Target, a ferrous iron transporter FeoA-like domain-containing protein from Eubacteriales: MIMPMTAAKEGNIVQVKAIAKKDGLTKRLSELGIISGNHIKIIKNDGRSLIVAIEESRFALDNNLAKDIMIAI

Starting nanobody (VHH): QVQLVESGGGVVQPGRSLRLSCAASGFISDIYGMGWYRQAPGKQRELVASIIIRNGETNYADSVKGRFTISRDNSKNTMYLQMNSLKPEDTAVYYCATVDYDPDTNYYFAHWGQGTQVTVSS

Here is the predicted structure of the unmutated complex.
Amino acid sequence: MIMPMTAAKEGNIVQVKAIAKKDGLTKRLSELGIISGNHIKIIKNDGRSLIVAIEESRFALDNNLAKDIMIAI
Amino acid sequence: QVQLVESGGGVVQPGRSLRLSCAASGFISDIYGMGWYRQAPGKQRELVASIIIRNGETNYADSVKGRFTISRDNSKNTMYLQMNSLKPEDTAVYYCATVDYDPDTNYYFAHWGQGTQVTVSS
């Protein structure tokens, strides 16, 4: 099942399936570890933004960014 | 570049049907999957239905099971969403999306359409 990251439930570990191919954003997300195949933990999802954990680092993502990231459950 | 063209949205009364179409064109090497997603005002974008191209596996949101059917035309890279027994809760912008494999990077990329409005009201 492939869905936008904005639909992810808090506390879940999800696998990134795909990201948008746009405007250097792809490269910046990949440098943070938001790339196909990597697992991330959803720390918080309040409907406007997400906090995700990648290894030991946490990042805030707003919905404009997160809605274009596809995850597999 | 992959281009997605959605069509078939509109305003309908509850209980009626609509059929959405999504044509994928442009430079398409390896489509892994296609799907329909929707976003109502003030809500998160959610999966409606998806299909994995290699094996034809489909997935549906619980809220649409038995009412909506995803299908595709193998010859055209065209995907459809048949929406029956529409309810006011189905009102949203509907987006088609593809996930394709890029052999140059070994990554998957998502491409999104611009969306088509579906409004179900009396």

The site spanned the target's strand residues Met1 to Pro4, Lys17 to Ala20 and Met70, with Lys21 and Ser36 in loops and Thr6 and Thr26 in helices. The nanobody met it mainly through CDR3 and framework residues. Numbering is sequential along each chain rather than by an antibody scheme.

All structures and binding outcomes here were computed predictions, and none was measured. Each variant was built on and compared with the template, meaning the best design up to that point.

## V99L

The binder's Val99, in CDR3, rested against the target's Ala18. Frankly, the V99L variant looked like a step backward in predicted binding. Leucine could not be placed reliably, but moving the side-chain branch farther from the backbone may have spoiled the fit against the strand.

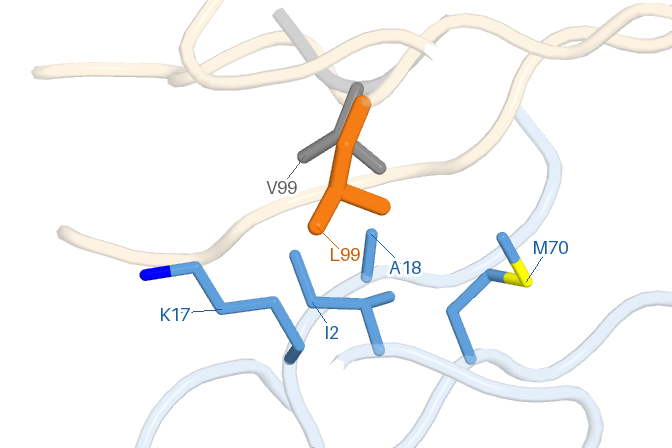
V99L laid onto the template's pose, with the old side chain gray, the new one orange, and target Ile2, Lys17, Ala18 and Met70 blue. Dashes in these pictures mark polar contacts in a single prediction; some don't hold up in repeat predictions, and the text doesn't count them.

## N59W/F109I

Asn59 in CDR2 touched target Met1, while Phe109 in CDR3 lay against target Ile19, Lys21 and Thr26. Against the target, N59W/F109I was predicted to perform far worse than the template. Its binding geometry was uncertain. Either crowding near Met1 or loss of the phenyl ring could have been responsible.

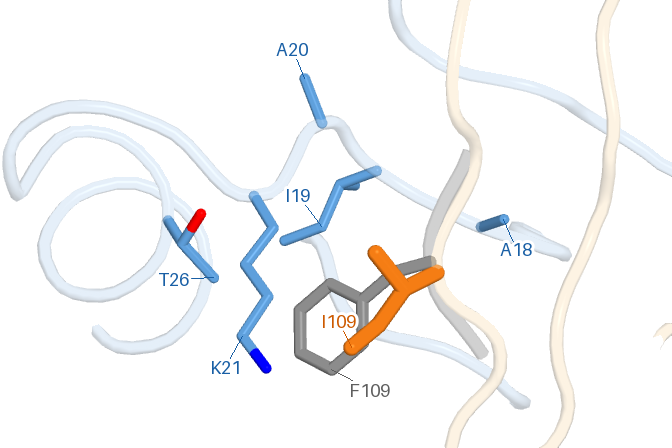
F109I laid onto the template's pose, near target Ile19, Lys21 and Thr26.

## A97Y

Ala97, at the base of CDR3, only grazed target Met70. With A97Y, the binder was predicted to hold the target less firmly. No dependable arrangement emerged, though a space suited to a methyl group plausibly lacked room for a phenol ring.

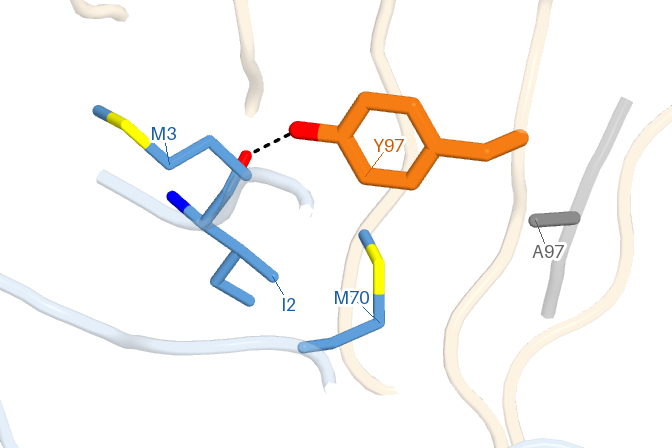
A97Y with target Ile2, Met3 and Met70.

## I31V/V99L

Ile31 in CDR1 had no consistent target contact, and Val99 touched target Ala18. Here I31V/V99L sharply lowered predicted binding, leaving the complex poorly defined. The loss exceeded that of V99L alone, suggesting that shortening Ile31 added a cost, which the contacts did not explain.

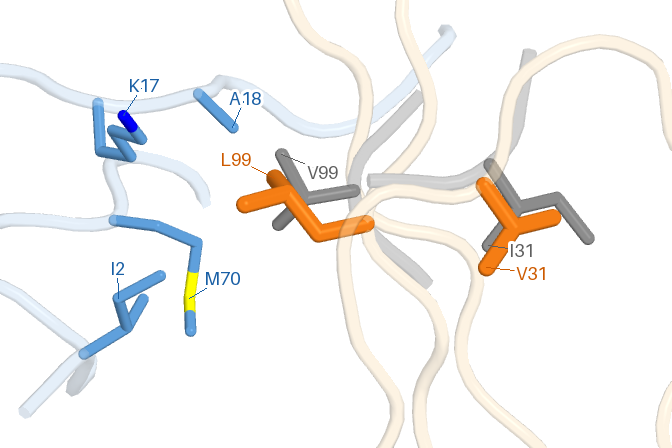
I31V/V99L with target Ile2, Lys17, Ala18 and Met70.

## D102T

Asp102 in CDR3 formed a salt bridge with target Lys21. The D102T change seemed to hurt predicted binding badly. Threonine's position was unresolved, but a neutral side chain cannot supply that charge pairing, which may have helped anchor the loop in this template.

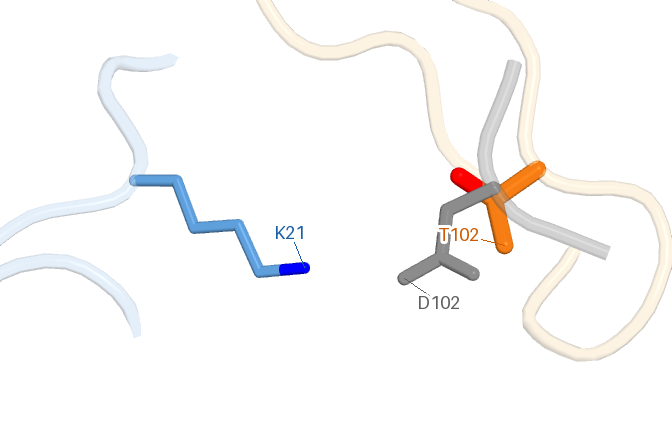
D102T laid onto the template's pose, beside target Lys21.

## Y108L/F109Y

Tyr108 in CDR3 covered target Lys17 and Ala18 and made a backbone hydrogen bond to Ser36. Its neighbour Phe109 met target Ile19, Lys21 and Thr26. Summary for Y108L/F109Y: a large predicted setback. Neither new residue could be located with confidence. Leucine may have covered the strand less well than a flat ring, or the added hydroxyl at 109 may have fitted poorly.

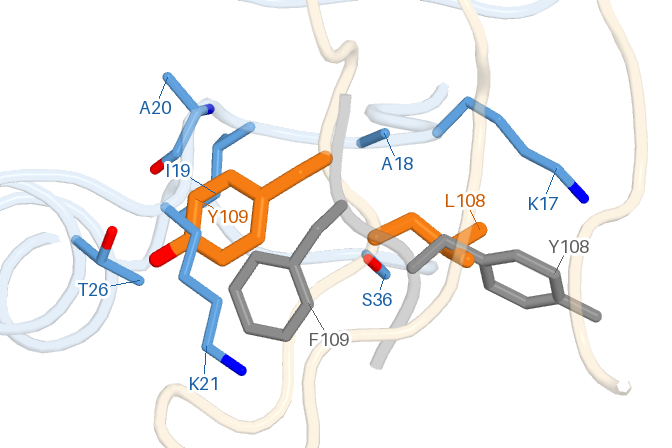
Y108L/F109Y laid onto the template's pose, with target Lys17 to Lys21, Thr26 and Ser36.

## Y107R/Y108P

Tyr107 in CDR3 leaned on target Ser36, and Tyr108 engaged target Lys17, Ala18 and Ser36. The Y107R/Y108P variant looked like a long step backward in the prediction, with no settled binding mode. Two aromatic rings were gone, and proline, which restricts the backbone and lacks an amide hydrogen, may also have distorted the loop.

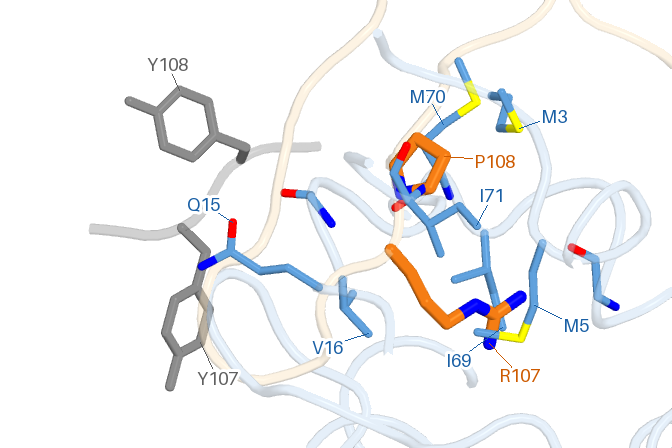
Y107R/Y108P laid onto the template's pose, with target residues including Met3, Lys17 and Met70.

## H111Y

His111 in CDR3 made no lasting contact with the target. The H111Y variant was predicted to perform better than the template, and took its place.

Tyr111 lay against target Lys21, probably because the larger ring could reach the lysine's hydrocarbon stem. Elsewhere, the binder's Tyr37 and Val99 gained packing against target Ile2, and Tyr107 against target Thr26. Binder Arg45 no longer sat close to the like charge of target Lys67. In exchange, Gln44 lost its packing against target Gly47, and Tyr108 its hydrogen bond to target Ser36.

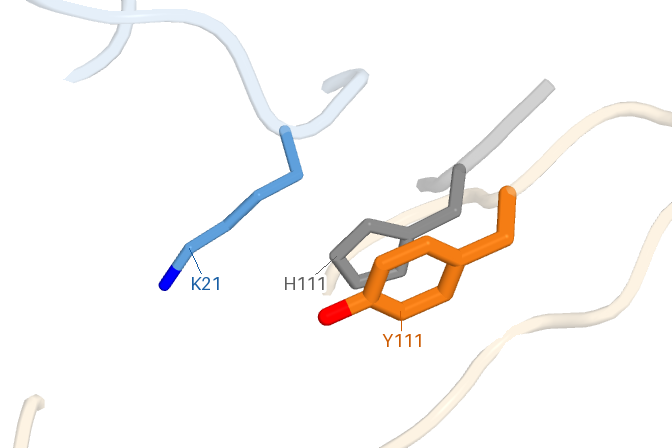
H111Y beside target Lys21.

## N59W/Y111Q

The binder's Asn59 touched target Met1, and Tyr111 touched target Lys21. With N59W/Y111Q, the binder was expected to hold the target far less firmly. The new contacts could not be trusted. Glutamine removed the ring beside Lys21, but N59W had also been part of an earlier large loss, so either replacement could have contributed.

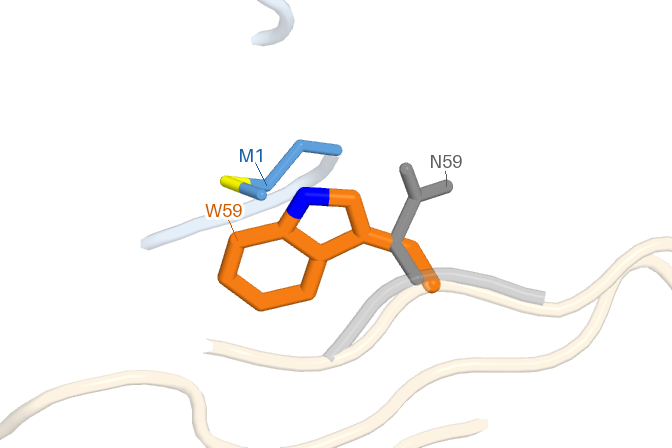
N59W laid onto the template's pose, beside target Met1.

## F109Q

In this template, Phe109 rested against target Lys21. Here F109Q greatly lowered computed binding. Although glutamine's placement was unclear, this single replacement showed that position 109 mattered in its own right. A flexible polar amide was probably a poor substitute for a broad hydrophobic face.

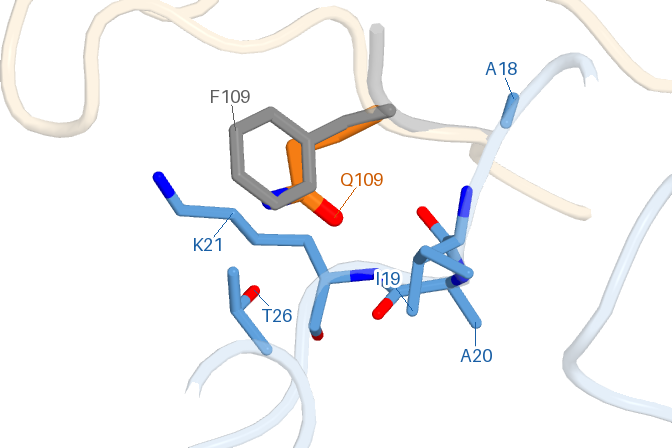
F109Q laid onto the template's pose, with target Ala18 to Lys21 and Thr26.

## Y111E

The ring of Tyr111 sat against target Lys21. The Y111E change seemed to hurt modelled binding. Glu111 only brushed the lysine despite its opposite charge, suggesting that this position gained more from packing than from an acidic group.

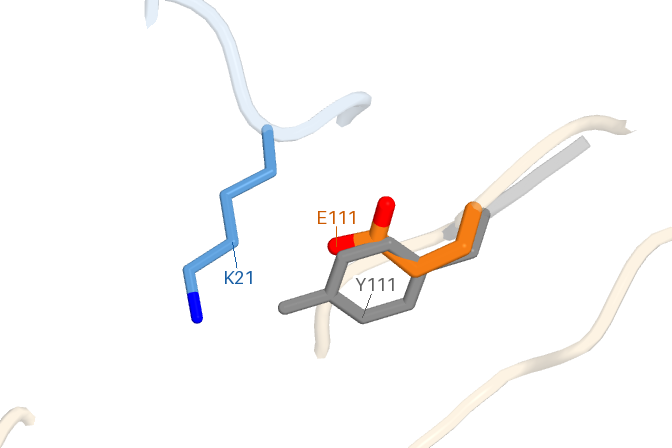
Y111E beside target Lys21.

## V99I

Val99 now contacted both Ile2 and Ala18 of the target. Summary for V99I: a predicted improvement, carried forward alongside H111Y.

Ile99 kept both partners, and the binder's Tyr108 regained its backbone hydrogen bond to target Ser36. Isoleucine adds a carbon while retaining valine's branch next to the backbone. Since its isomer leucine had fared worse, albeit on an earlier template, shape probably mattered more than size.

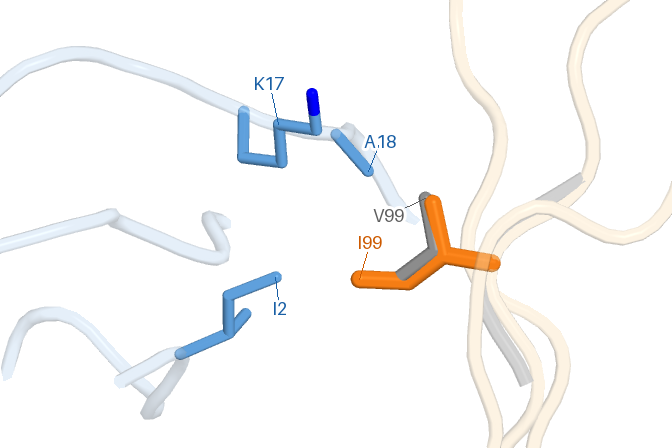
V99I with target Ile2, Lys17 and Ala18.

## I53S

Ile53 in CDR2 had no regular partner on the target. Honestly, I53S looked like a wash in the prediction, and the template was kept. Ser53 found no partner either, which probably explained why a smaller, polar side chain was tolerated.

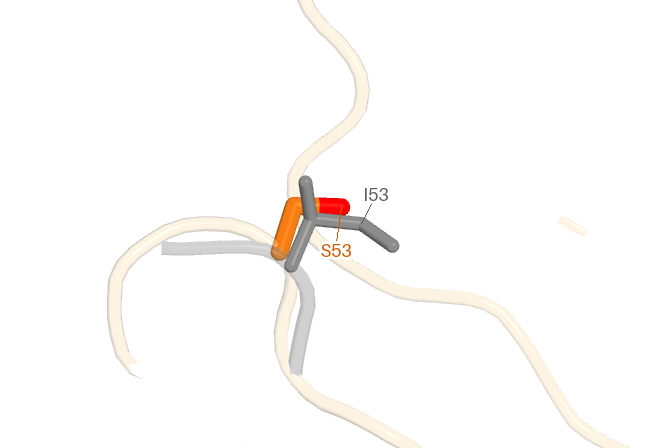
I53S, with no target residue near enough to be drawn.

## Y111D

Tyr111 still bordered target Lys21. Against the target, Y111D was computed to perform far worse than the template, and yielded no reliable complex. As with glutamate, negative charge apparently failed to make up for the ring, and aspartate offered even less reach.

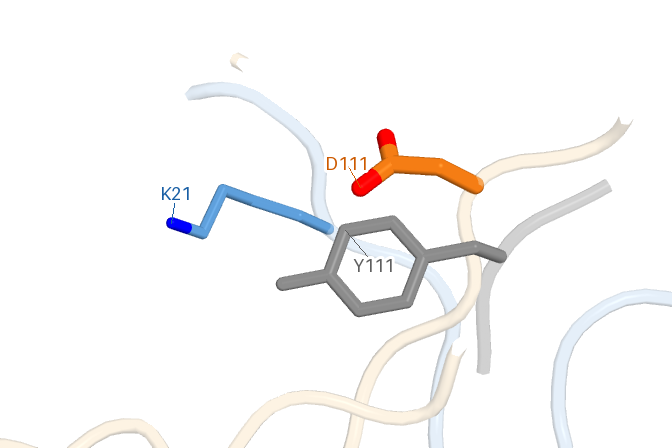
Y111D beside target Lys21.

## Y32W/I99M

Tyr32 in CDR1 touched target Ile2 and Lys17, while Ile99 touched target Ile2 and Ala18. With Y32W/I99M, the binder's predicted hold was far weaker, and its orientation was uncertain. The bulkier indole may have crowded the strands, or unbranched methionine may have lost isoleucine's fit. The two effects could not be separated.

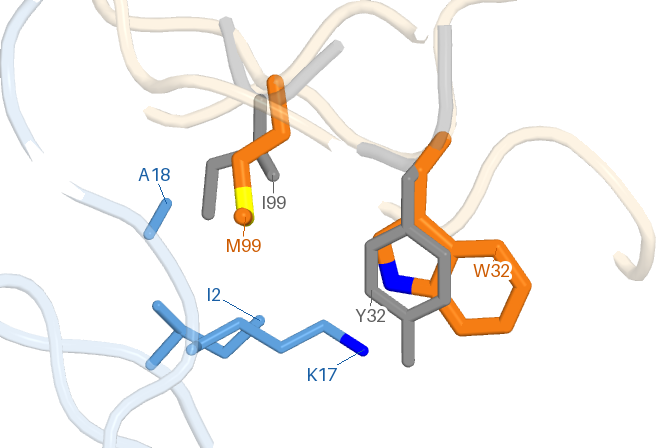
Y32W/I99M laid onto the template's pose, with target Ile2, Lys17 and Ala18.

## A110E

Ala110 in CDR3 was hydrogen bonded, backbone to backbone, with target Ile19 and Lys21. Here A110E lowered predicted binding steeply. Glutamate's contacts could not be established. Such pairing draws the chains close together, probably leaving little room for a long, charged side chain.

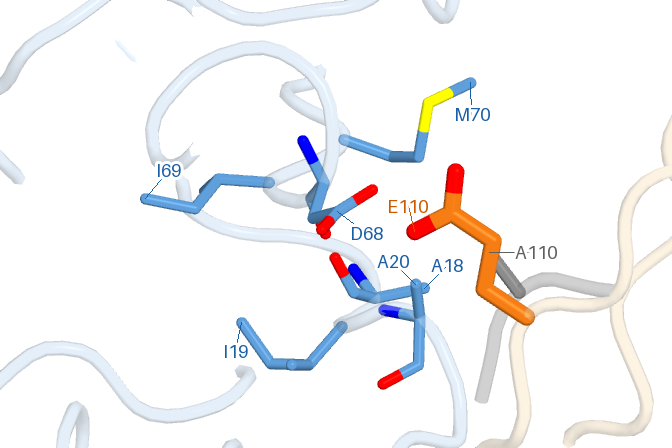
A110E laid onto the template's pose, with target Ala18 to Ala20 and Asp68 to Met70.

## G33M/D100L

Neither Gly33 in CDR1 nor Asp100 in CDR3 touched the target consistently. The G33M/D100L change seemed to help predicted binding, and both replacements were kept.

Met33 reached target Ile2, and the adjacent Tyr32 gained a hydrogen bond to target Lys17, while Leu100 remained without a steady partner. Methionine plausibly filled a hydrophobic gap that glycine had left open, but Leu100 could have acted through loop shape, so neither could be credited alone.

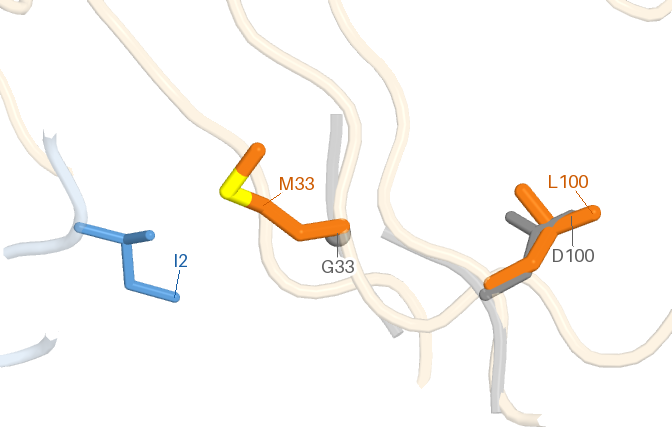
G33M/D100L with target Ile2.

## The final design and the target's preferences

The best design overall carried G33M/V99I/D100L/H111Y. Its predicted binding was far better than that of the start, and its interface was modelled with moderate confidence.

Final sequence: QVQLVESGGGVVQPGRSLRLSCAASGFISDIYMMGWYRQAPGKQRELVASIIIRNGETNYADSVKGRFTISRDNSKNTMYLQMNSLKPEDTAVYYCATILYDPDTNYYFAYWGQGTQVTVSS

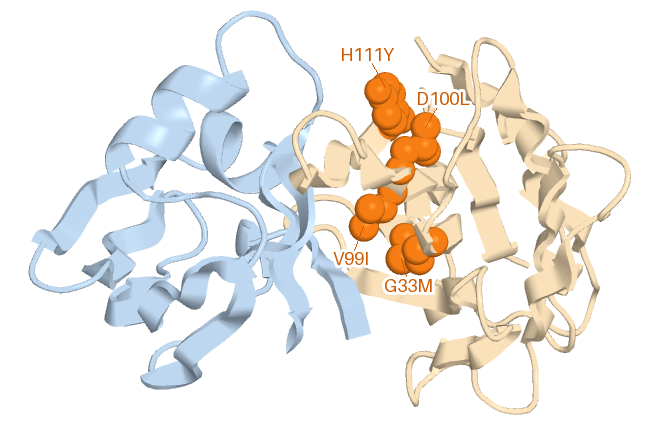
The final complex, with the target pale blue, the binder pale orange and side chains that differ from the start as orange spheres.

The predictions favored hydrophobic cover for the target's strands. The binder's Ile99 met target Ile2 and Ala18, with isoleucine preferred to valine and valine to leucine. Met33, tested only with Leu100, also reached Ile2. Framework Tyr37 and Trp112 covered target Pro4 and Met70, although neither was varied.

Along CDR3, the predictions favored aromatic rings around a small residue: Phe109 and Tyr111 against target Lys21, with Ala110 between them pairing with the backbone of target Ile19. Tyr107 lay against target Thr26, and Tyr108 and CDR1's Tyr32 against target Lys17, though these tyrosines were only replaced in double variants. Aspartate was preferred to threonine at 102 in the starting design, even though its salt bridge was absent from the final interface.

The replacements to avoid, by these predictions, were acids at 110 or 111, glutamine at 109, threonine at 102, leucine at 99 and tyrosine at 97. Tryptophan at 32 or 59 also accompanied large losses, but was never tested alone.